Designing a minibinder against a DUF4142 domain-containing protein

The target is a DUF4142 domain-containing protein from Methylobacterium tardum, possibly one domain of a larger protein. Its binding site is largely helical and mixes nonpolar patches with charged side chains. The binder is a 68-residue minibinder. Every structure and binding outcome here comes from computation, not measurement.

Target sequence: MQALTNESKGAIMDRRSVLLALAGVVSAAPMASAQPLLPASPDQFRLSELMGGEFAILTSRLALERSRNPNVRNFAQLEINEQTAIAAALGATPGTVQPRPDQLAIVQQLQGIGPGRQFDRAYVEGQLAGHEELLALNTAYAQGGSDQSGRAVATVAVPSIQTHLSILSNLRRNGLA

Starting binder: QKTIRERYKEFFKSFGGGSFKDFVKYFLENPEKPFPLMLKVLLRLLESDDFDEDELESFFFDFVDKVE

The predicted pose of the binder on its target:
Amino acid sequence: MQALTNESKGAIMDRRSVLLALAGVVSAAPMASAQPLLPASPDQFRLSELMGGEFAILTSRLALERSRNPNVRNFAQLEINEQTAIAAALGATPGTVQPRPDQLAIVQQLQGIGPGRQFDRAYVEGQLAGHEELLALNTAYAQGGSDQSGRAVATVAVPSIQTHLSILSNLRRNGLA
Amino acid sequence: QKTIRERYKEFFKSFGGGSFKDFVKYFLENPEKPFPLMLKVLLRLLESDDFDEDELESFFFDFVDKVE
């Protein structure tokens, strides 16, 4: 907690009040921003998985339009292929669900960035963060999901997500020069 | 009667010399953090040399404005 100056005393809003105000905005909007724990149902798993996949597909389509980095473009194509296959395994096609608001915000951020290292950096960081969420979701559901078909999808997805995280981590460190 | 954007900007100014990066770290450490994906991405972009802090701050405030 940092000390406050005398000049800020009249306008000071404590950190708890800001957190409550932001929580109030989240509660007033139908948002699923929180990191998923074990989904309560097969439908909740399916929804969370499809939202993460939609985010990954939309950002990867932008990368195929704008990235000049062949490694980023190759990853983007592999990601579209994989997330399309996962959607199919869940009985859906890409576009069946909308991403949640903070996922969509990242897509819109990328839409505002032209070709270059800024775009590639934002894409890779978005994919890393998205894959970390998908890893947590699928790891939990593979172990604790209530239906065999959902657990089977999650079980196969875990090592695939780990492979993609390895590729993305290398791109972050070495591939965006 | 202040908007969420105005309350957030006041809190950020009261952060006592902290940067926007420090503010993002603070929210990520809270169990009640809103928008964990976006905050995580913002922190990582702030840690890179590819973006100005003002660009990322503007993006965040524009988003907060839209969810109100």
């Amino acid at each position: 907690m940092q000390a406050l100056t005398n000049e800020s005393k009249g306008a000071i809003m404590d950190r708890r009040s800001v957190l409550l105000a932001l929580a109030g905005v989240v509660s007033a909007a139908p948002m699923a921003s929180a990191q998923p724990l074990l989904p309560a149902s097969p439908d909740q798993f399916r929804l969370s998985e499809l939202m993460g996949g939609e985010f990954a597909i939309l950002t990867s389509r932008l990368a195929l339009e704008r990235s000049r980095n062949p490694n980023v473009r190759n990853f983007a194509q592999l990601e579209i292929n994989e997330q399309t296959a996962i959607a199919a395994a869940l009985g859906a096609t890409p576009g069946t669900v909308q991403p949640r608001p903070d996922q969509l915000a990242i897509v819109q951020q990328l839409q505002g960035i032209g070709p270059g290292r800024q775009f590639d950096r934002a894409y890779v960081e978005g994919q890393l963060a998205g894959h970390e969420e998908l890893l947590a979701l699928n790891t939990a559901y593979a172990q604790g999901g209530s239906d065999q078909s959902g657990r089977a999808v999650a079980t196969v997805a875990v090592p695939s997500i780990q492979t993609h995280l390895s590729i993305l981590s290398n791109l972050r460190r070495n591939g965006l020069a | 009667q202040k908007t969420i954007r105005e309350r957030y900007k006041e809190f950020f100014k009261s952060f006592g010399g902290g940067s926007f990066k420090d503010f993002v770290k603070y929210f990520l450490e809270n169990p009640e953090k809103p928008f964990p994906l976006m905050l995580k991405v913002l922190l990582r972009l702030l840690e890179s040399d590819d973006f100005d802090e003002d660009e990322l701050e503007s993006f965040f405030f524009d988003f907060v404005d839209k969810v109100e």

At the start, the binder's third helix lies along target residues from D102 to E133. The following loop meets target R117, Q118 and R121, the fourth helix rests near target A105, and the first two helices reach the target's N-terminal region. Each round edits the current lead, the best binder so far.

1. What does I to T at position 4 do? I4, in the binder's first helix, has no lasting contact with the target. Predicted affinity is about the same, and the edit is not kept. The smaller, more polar T4 touches target A29, and binder K66 gains a hydrogen bond to target Q108, but neither appears to add much.

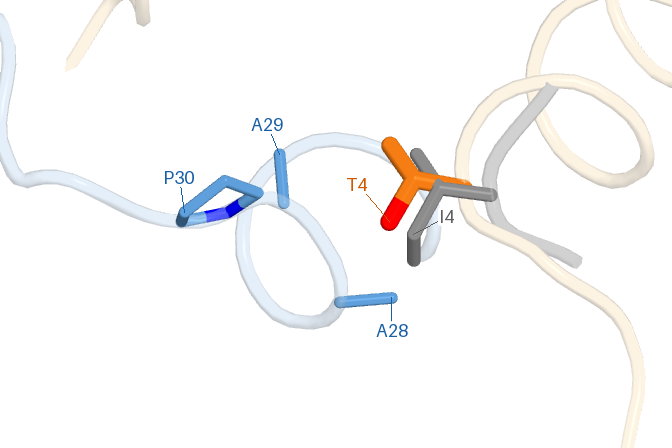
The I to T edit at position 4 near target A28, A29 and P30, with the old binder overlaid on the new pose; in close-ups the old side chain is gray, the new one orange and target residues blue. The close-ups each come from a single predicted structure, whose polar contacts are dashed; some don't hold up in repeat predictions, and the text doesn't count them.

2. How does G to P at position 16 fare? G16 sits in a binder loop with no steady target partner. The variant is predicted to bind about as well, so the current lead stands. P16 rests against target M13. Proline restricts the backbone far more than glycine, yet this loop seems to accept either.

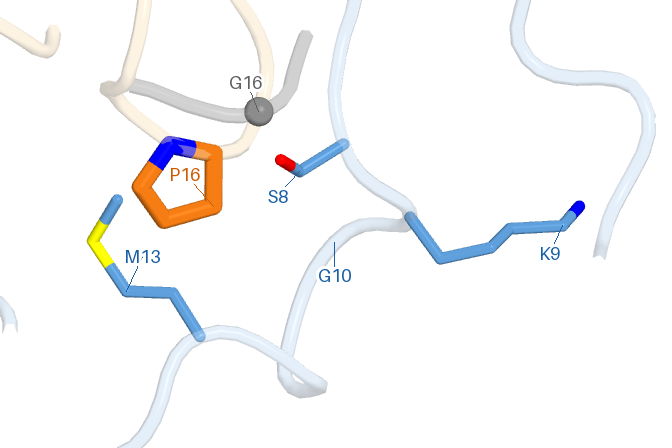
G to P at position 16 near target S8, K9, G10 and M13, with the old binder overlaid on the new pose.

3. What follows from L to Y at position 45? L45, in the third helix, lies against target R121, A122 and E125. Predicted affinity falls sharply, and the edit is dropped. No reliable binding pose emerges. Leucine probably fits closely between the small alanine and the hydrocarbon stems of its charged neighbors, where a long ring with a hydroxyl group may not.

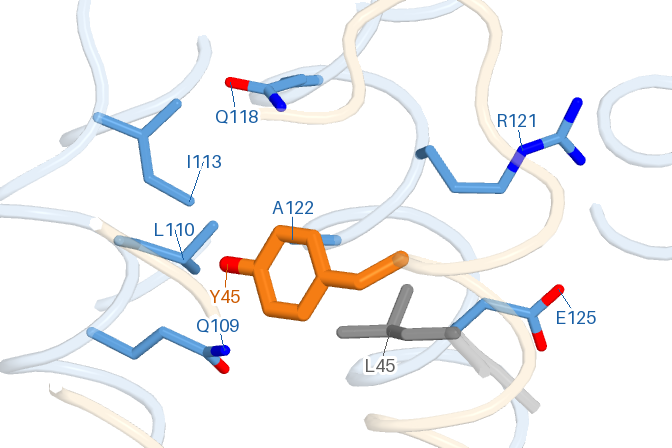
L to Y at position 45 near target R121, A122 and E125, with the variant overlaid on the earlier pose.

4. What happens with F to L at position 27, L to P at position 37 and D to E at position 50? F27 touches target L22. L37 contacts target F55, D102, Q103, A129 and E133, and its backbone hydrogen-bonds to D102. D50 forms salt bridges with target R117 and R121 and a backbone hydrogen bond with Q118. The combination is expected to reduce affinity greatly and is discarded. The binder cannot be placed with confidence. Proline lacks a backbone NH and could disturb the start of the third helix, though the other edits may also contribute.

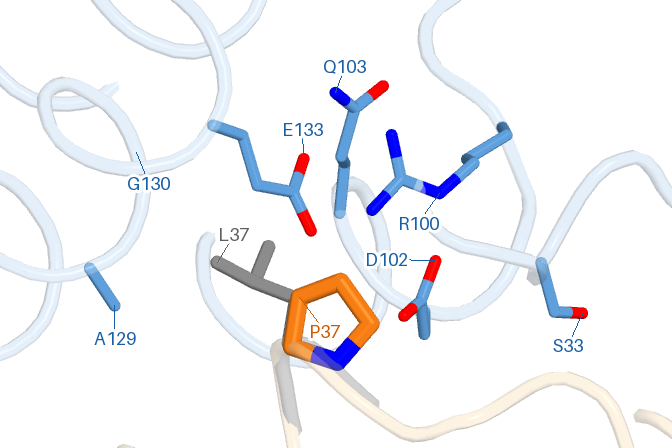
L to P at position 37 near target D102, Q103, A129 and E133, with the variant overlaid on the earlier pose.

5. What about E to L at position 10 with G to K at position 18? Neither E10, in the first helix, nor G18, in a loop, holds a target contact. Predicted affinity hardly moves, and the current lead stays. The new side chains find no partners either, which probably explains the indifference. The pose shifts, and binder L37 trades target F55 and D102 for I106.

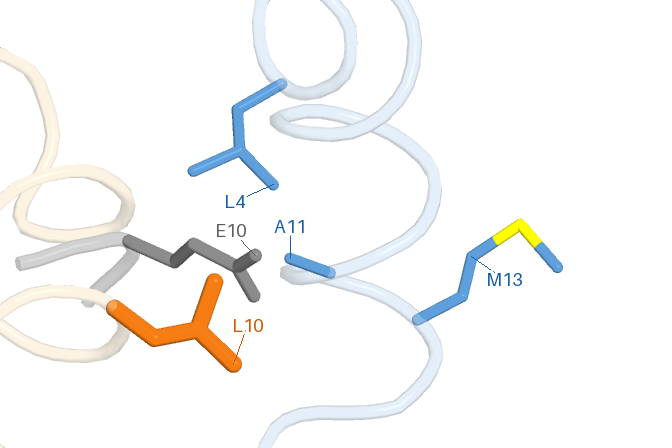
E to L at position 10, with target L4, A11 and M13.

6. How do K to R at position 40 and V to W at position 41 affect binding? In the third helix, K40 touches target A129 and forms a salt bridge with E132, while V41 touches target I106. The pair is expected to enhance affinity, and this variant becomes the current lead. W41 spreads across target I106, Q109, E125 and G126 and hydrogen-bonds to the backbone of A122. R40 only grazes its old partners. The broad indole probably fills room beside the target's glycine that valine leaves empty, although neither edit is tested alone.

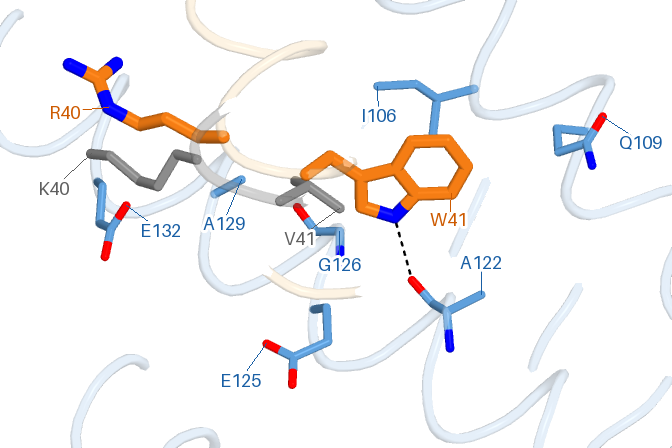
V to W at position 41 and K to R at position 40, with target I106, Q109, A122, E125, G126, A129 and E132.

7. What comes of F to V at position 27 with F to L at position 51? F27, in the second helix, meets target L22. F51, in the loop after the third helix, covers target I113, Q118, R121 and A122. This variant is predicted to bind far worse and is set aside. It adopts a different pose, with V27 off the target and L51 against target R15. Losing both rings may weaken the interface or the binder's own packing.

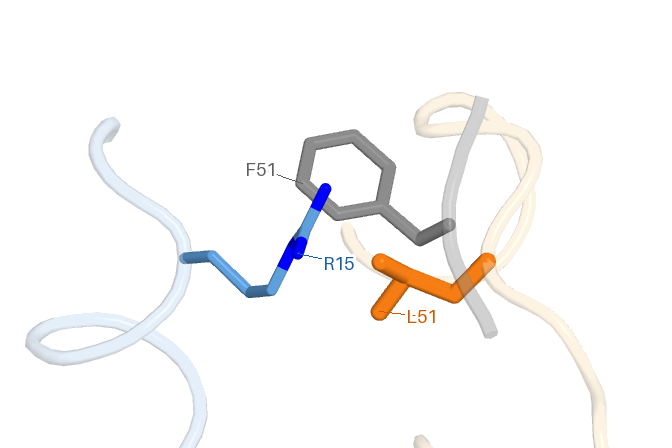
F to L at position 51 near target R15, with the old binder overlaid on the new pose.

8. Does F to Y at position 27 with E to H at position 68 change anything? F27 rests on target L22, and E68, the binder's last residue, has no stable contact. Predicted affinity stays roughly level, and neither edit is kept. Y27 meets target L19 and hydrogen-bonds to the backbone of A23, while H68 brushes target V25. These contacts seem to replace the old one without improving on it.

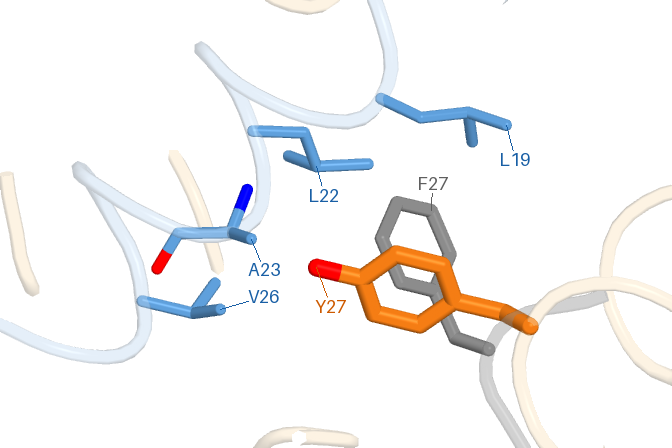
F to Y at position 27, with target L19, L22, A23 and V26.

9. Where do L to F at position 37 and F to A at position 51 take the design? L37 now touches target Q103, I106 and A129, and F51 lies on target I113, Q118, R121 and A122. Little change in affinity is predicted, so the current lead remains. In a shifted pose, F37 additionally reaches target F55, G130 and E133, while A51 loses contact. A gain at one end of the helix may offset a loss beyond the other; either way, the ring at 51 is not always required.

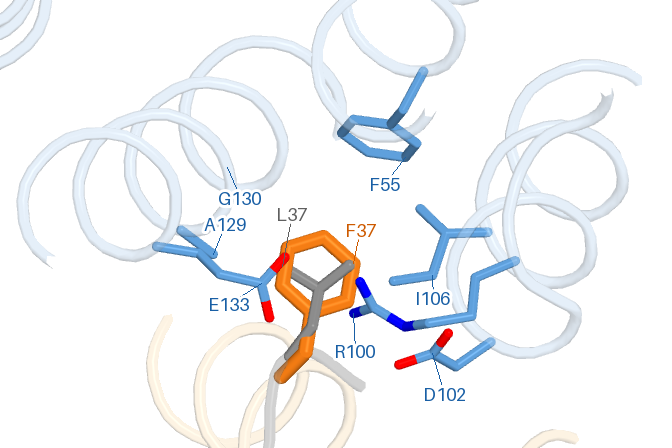
L to F at position 37, with target F55, D102, I106, A129, G130 and E133.

10. What is the effect of F to K at position 35? F35, in the loop before the third helix, touches target S33. The variant is expected to bind about equally well and is not adopted. K35 only skims target A34, the pose shifts, and binder L37 regains its backbone hydrogen bond to target D102. An aromatic ring appears dispensable here.

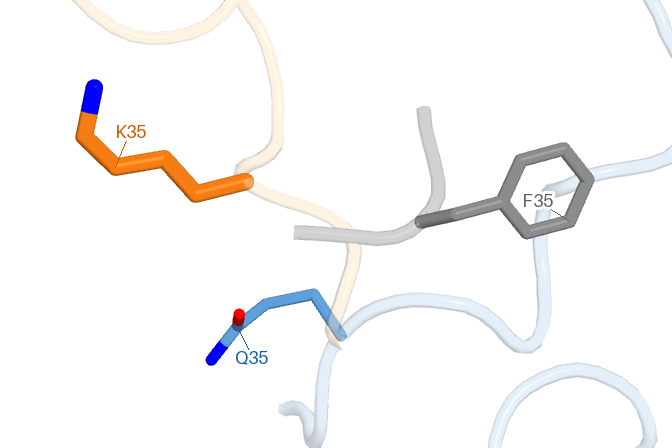
F to K at position 35 near target Q35, with the old binder overlaid on the new pose.

11. How does I to A at position 4 with F to E at position 35 turn out? In the current lead, I4 touches target A28 and F35 touches target S33. Predicted affinity falls steeply, and both edits are dropped. The pose shifts, and neither new residue holds a contact. Since T4 and K35 are tolerated, lost contacts alone explain this poorly. Glutamate might be repelled by target D102 nearby, but the cause is uncertain.

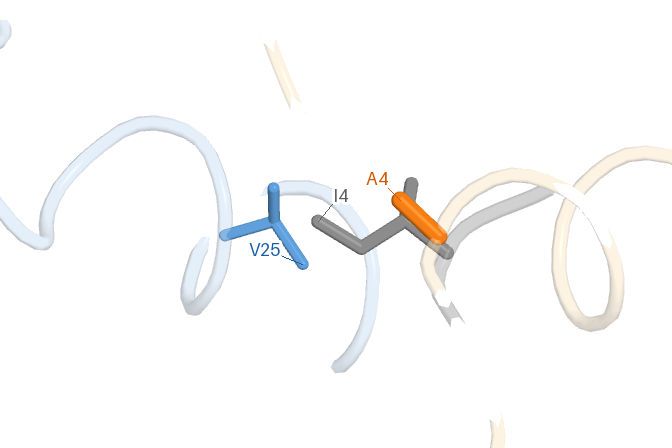
I to A at position 4 near target V25, with the old binder overlaid on the new pose.

12. What results from R to I at position 44 with F to L at position 51? R44, in the third helix, touches target L128 and forms salt bridges with E125 and E132, but also sits near the like-charged target R172. F51 covers target I113, Q118, R121 and A122. A large reduction in affinity is expected, and the current lead is unchanged. I44 touches only target E125, and L51 keeps only I113 and Q118, although binder R40 picks up a salt bridge to E132. Either edit could be responsible; both variants containing L51 fare badly.

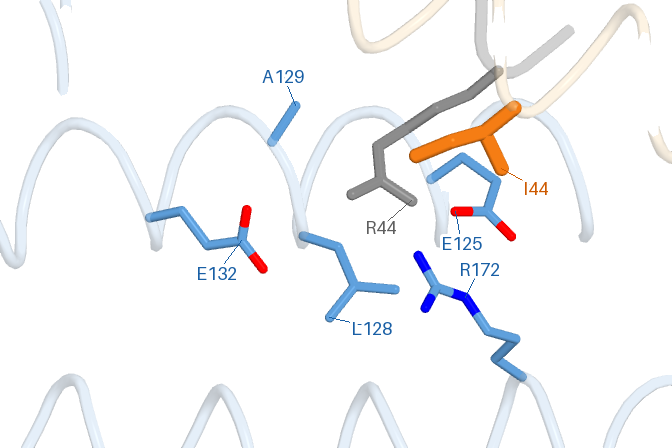
R to I at position 44, with target E125, L128, A129, E132 and R172.

13. What does L to Q at position 45 bring? Here L45 rests against target R121 and E125. The edit is predicted to make binding much worse and is not retained. The pose shifts, Q45 touches only target A122, and binder S48 loses target R121. Taken with the tyrosine result, this suggests the spot needs a compact nonpolar side chain, despite the charged residues around it.

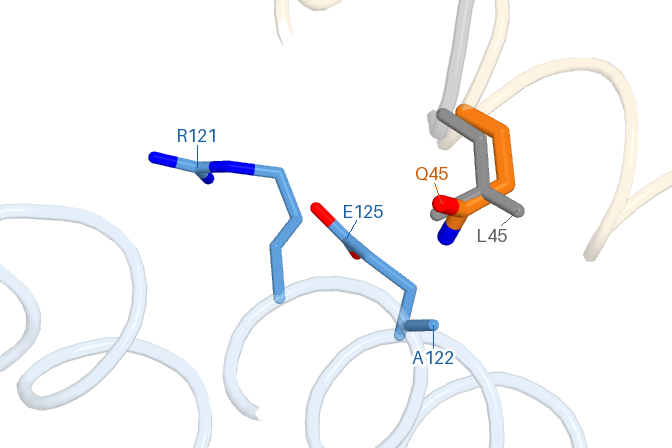
L to Q at position 45, with target R121, A122 and E125.

14. What happens with P to A at position 34, L to F at position 37 and F to N at position 59? P34 lightly touches target V26, and L37 meets target Q103, I106 and A129. F59, in the fourth helix, lies on target A105 and Q109. Predicted affinity falls a long way, and the variant is discarded. No dependable pose is found. F37 is tolerated in round 9, so suspicion leans toward the polar N59 replacing a packed ring, or toward a loop loosened by losing proline.

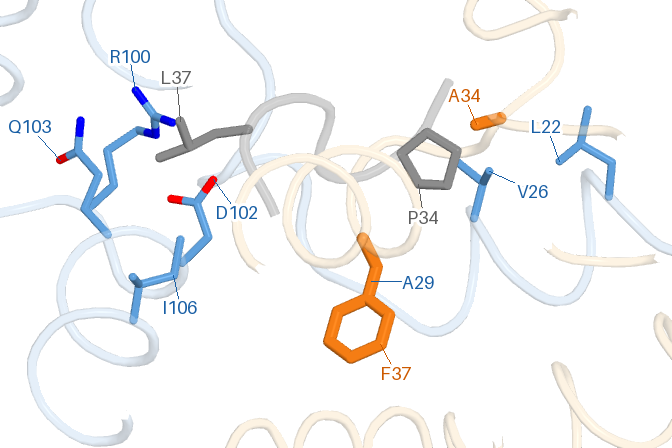
L to F at position 37 and P to A at position 34 near target V26, D102, Q103 and I106, with the variant overlaid on the earlier pose.

15. How do F to I at position 35 and M to A at position 38 compare with the current lead? F35 touches target S33, and M38, in the third helix, touches target I106. The pair is predicted to bind worse and is not kept. The pose shifts, I35 has no steady partner, and A38 barely reaches target D102 and I106. Binder L37 gains contacts, evidently too little to compensate. Alanine may be too short to cover I106, though I35 could share the blame.

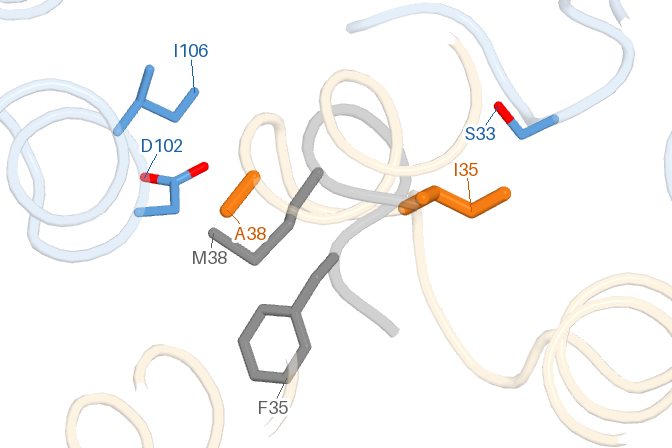
M to A at position 38 and F to I at position 35 near target S33, D102 and I106, with the old binder overlaid on the new pose.

16. What does E to S at position 29 do? E29, in the second helix, makes no steady contact with the target. Predicted affinity rises, and the variant becomes the current lead. S29 makes no such contact either; the pose shifts, and binder F27 leaves target L22. The edit removes a negative charge, but the contacts do not explain the gain.

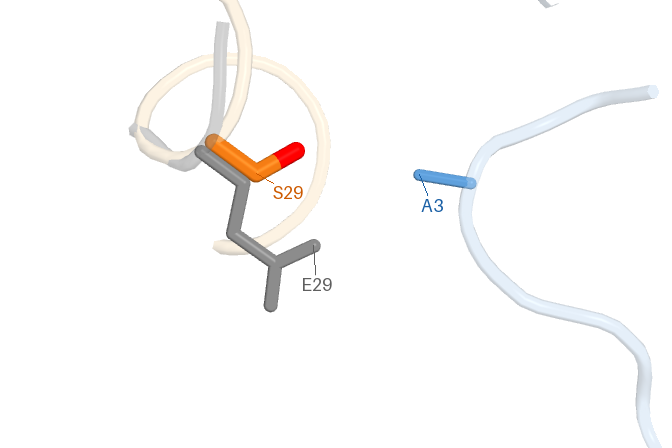
E to S at position 29 near target A3, with the old binder overlaid on the new pose.

17. What follows from E to D at position 47 with F to D at position 51? E47, in the third helix, has no regular target partner, while F51 lies on target Q118, R121 and A122. These edits are expected to reduce affinity severely, so both are dropped. The pose shifts, D47 remains unengaged, and D51 only grazes target Q118 and R121. Binder D50 loses its salt bridge to R121 and its hydrogen bond to Q118, despite new bonds from binder R44 and S48 to R121. Another carboxylate beside D50 may disrupt this loop in a way that alanine does not.

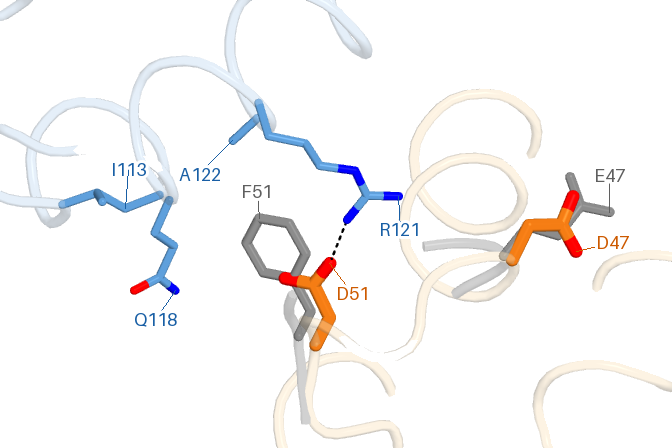
F to D at position 51 and E to D at position 47, with target I113, Q118, R121 and A122.

18. What comes of G to A at position 18, F to L at position 27 and R to M at position 44? Neither G18 nor, by now, F27 steadily touches the target. R44 meets target L128, pairs with E125 and E132, and lies near R172. This variant is predicted to bind better and becomes the current lead. In a shifted pose, A18 and L27 stay off the target, and M44 rests on target E125. The salt bridges evidently can be spared. Methionine may help by keeping a long, flexible chain without repelling R172. Isoleucine also removes that charge in round 12, but it is branched and comes with L51, so the credit remains uncertain.

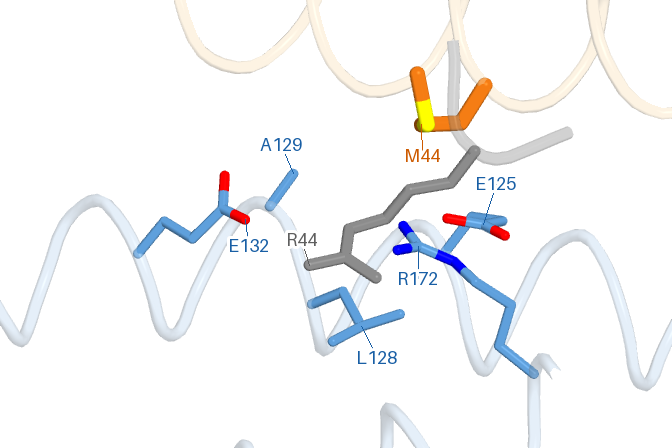
R to M at position 44, with target E125, L128, A129, E132 and R172.

The round 18 design is the best overall and is predicted to bind far better than the start, with a confidently modelled interface. It carries A18, L27, S29, R40, W41 and M44.

Final binder: QKTIRERYKEFFKSFGGASFKDFVKYLLSNPEKPFPLMLRWLLMLLESDDFDEDELESFFFDFVDKVE

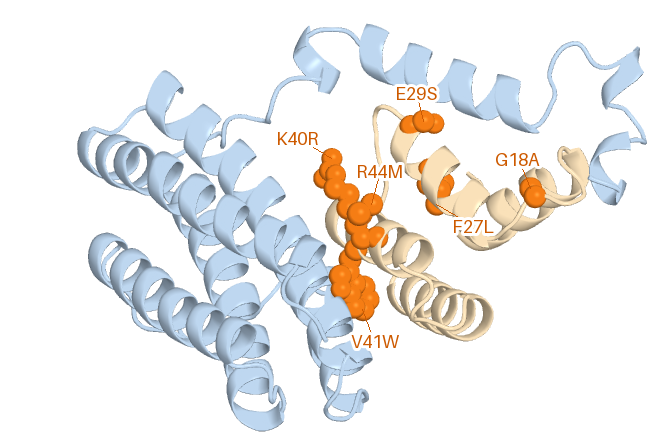
The whole final complex, with the target pale blue, the binder pale orange and side chains that differ from the start as orange spheres.

The predictions favor a binder whose third helix presents a mostly nonpolar face: L37 against target Q103, I106 and A129, M38 against D102 and I106, and a broad W41 beside G126, hydrogen-bonded to the backbone of A122. Methionine at 44 suits the stem of target E125. The clearest preference is leucine at 45, against target R121, A122 and E125.

Around that helix, the modelled interface uses an acidic D50 for target R117 and R121, with F51 packed alongside, although alanine at 51 is tolerated together with F37. The binder's F59 and F63 rings cover target A105 and its neighbors. Farther out, binder D22 pairs with target R15, and binder Y26 rests on target L22.

The predictions argue most directly against tyrosine or glutamine at 45. Proline at 37, glutamate at 35, alanine at 38, leucine or aspartate at 51 and asparagine at 59 also merit caution, though each appears only alongside other edits. Extra contacts with the target's N-terminal region bring little predicted benefit by themselves.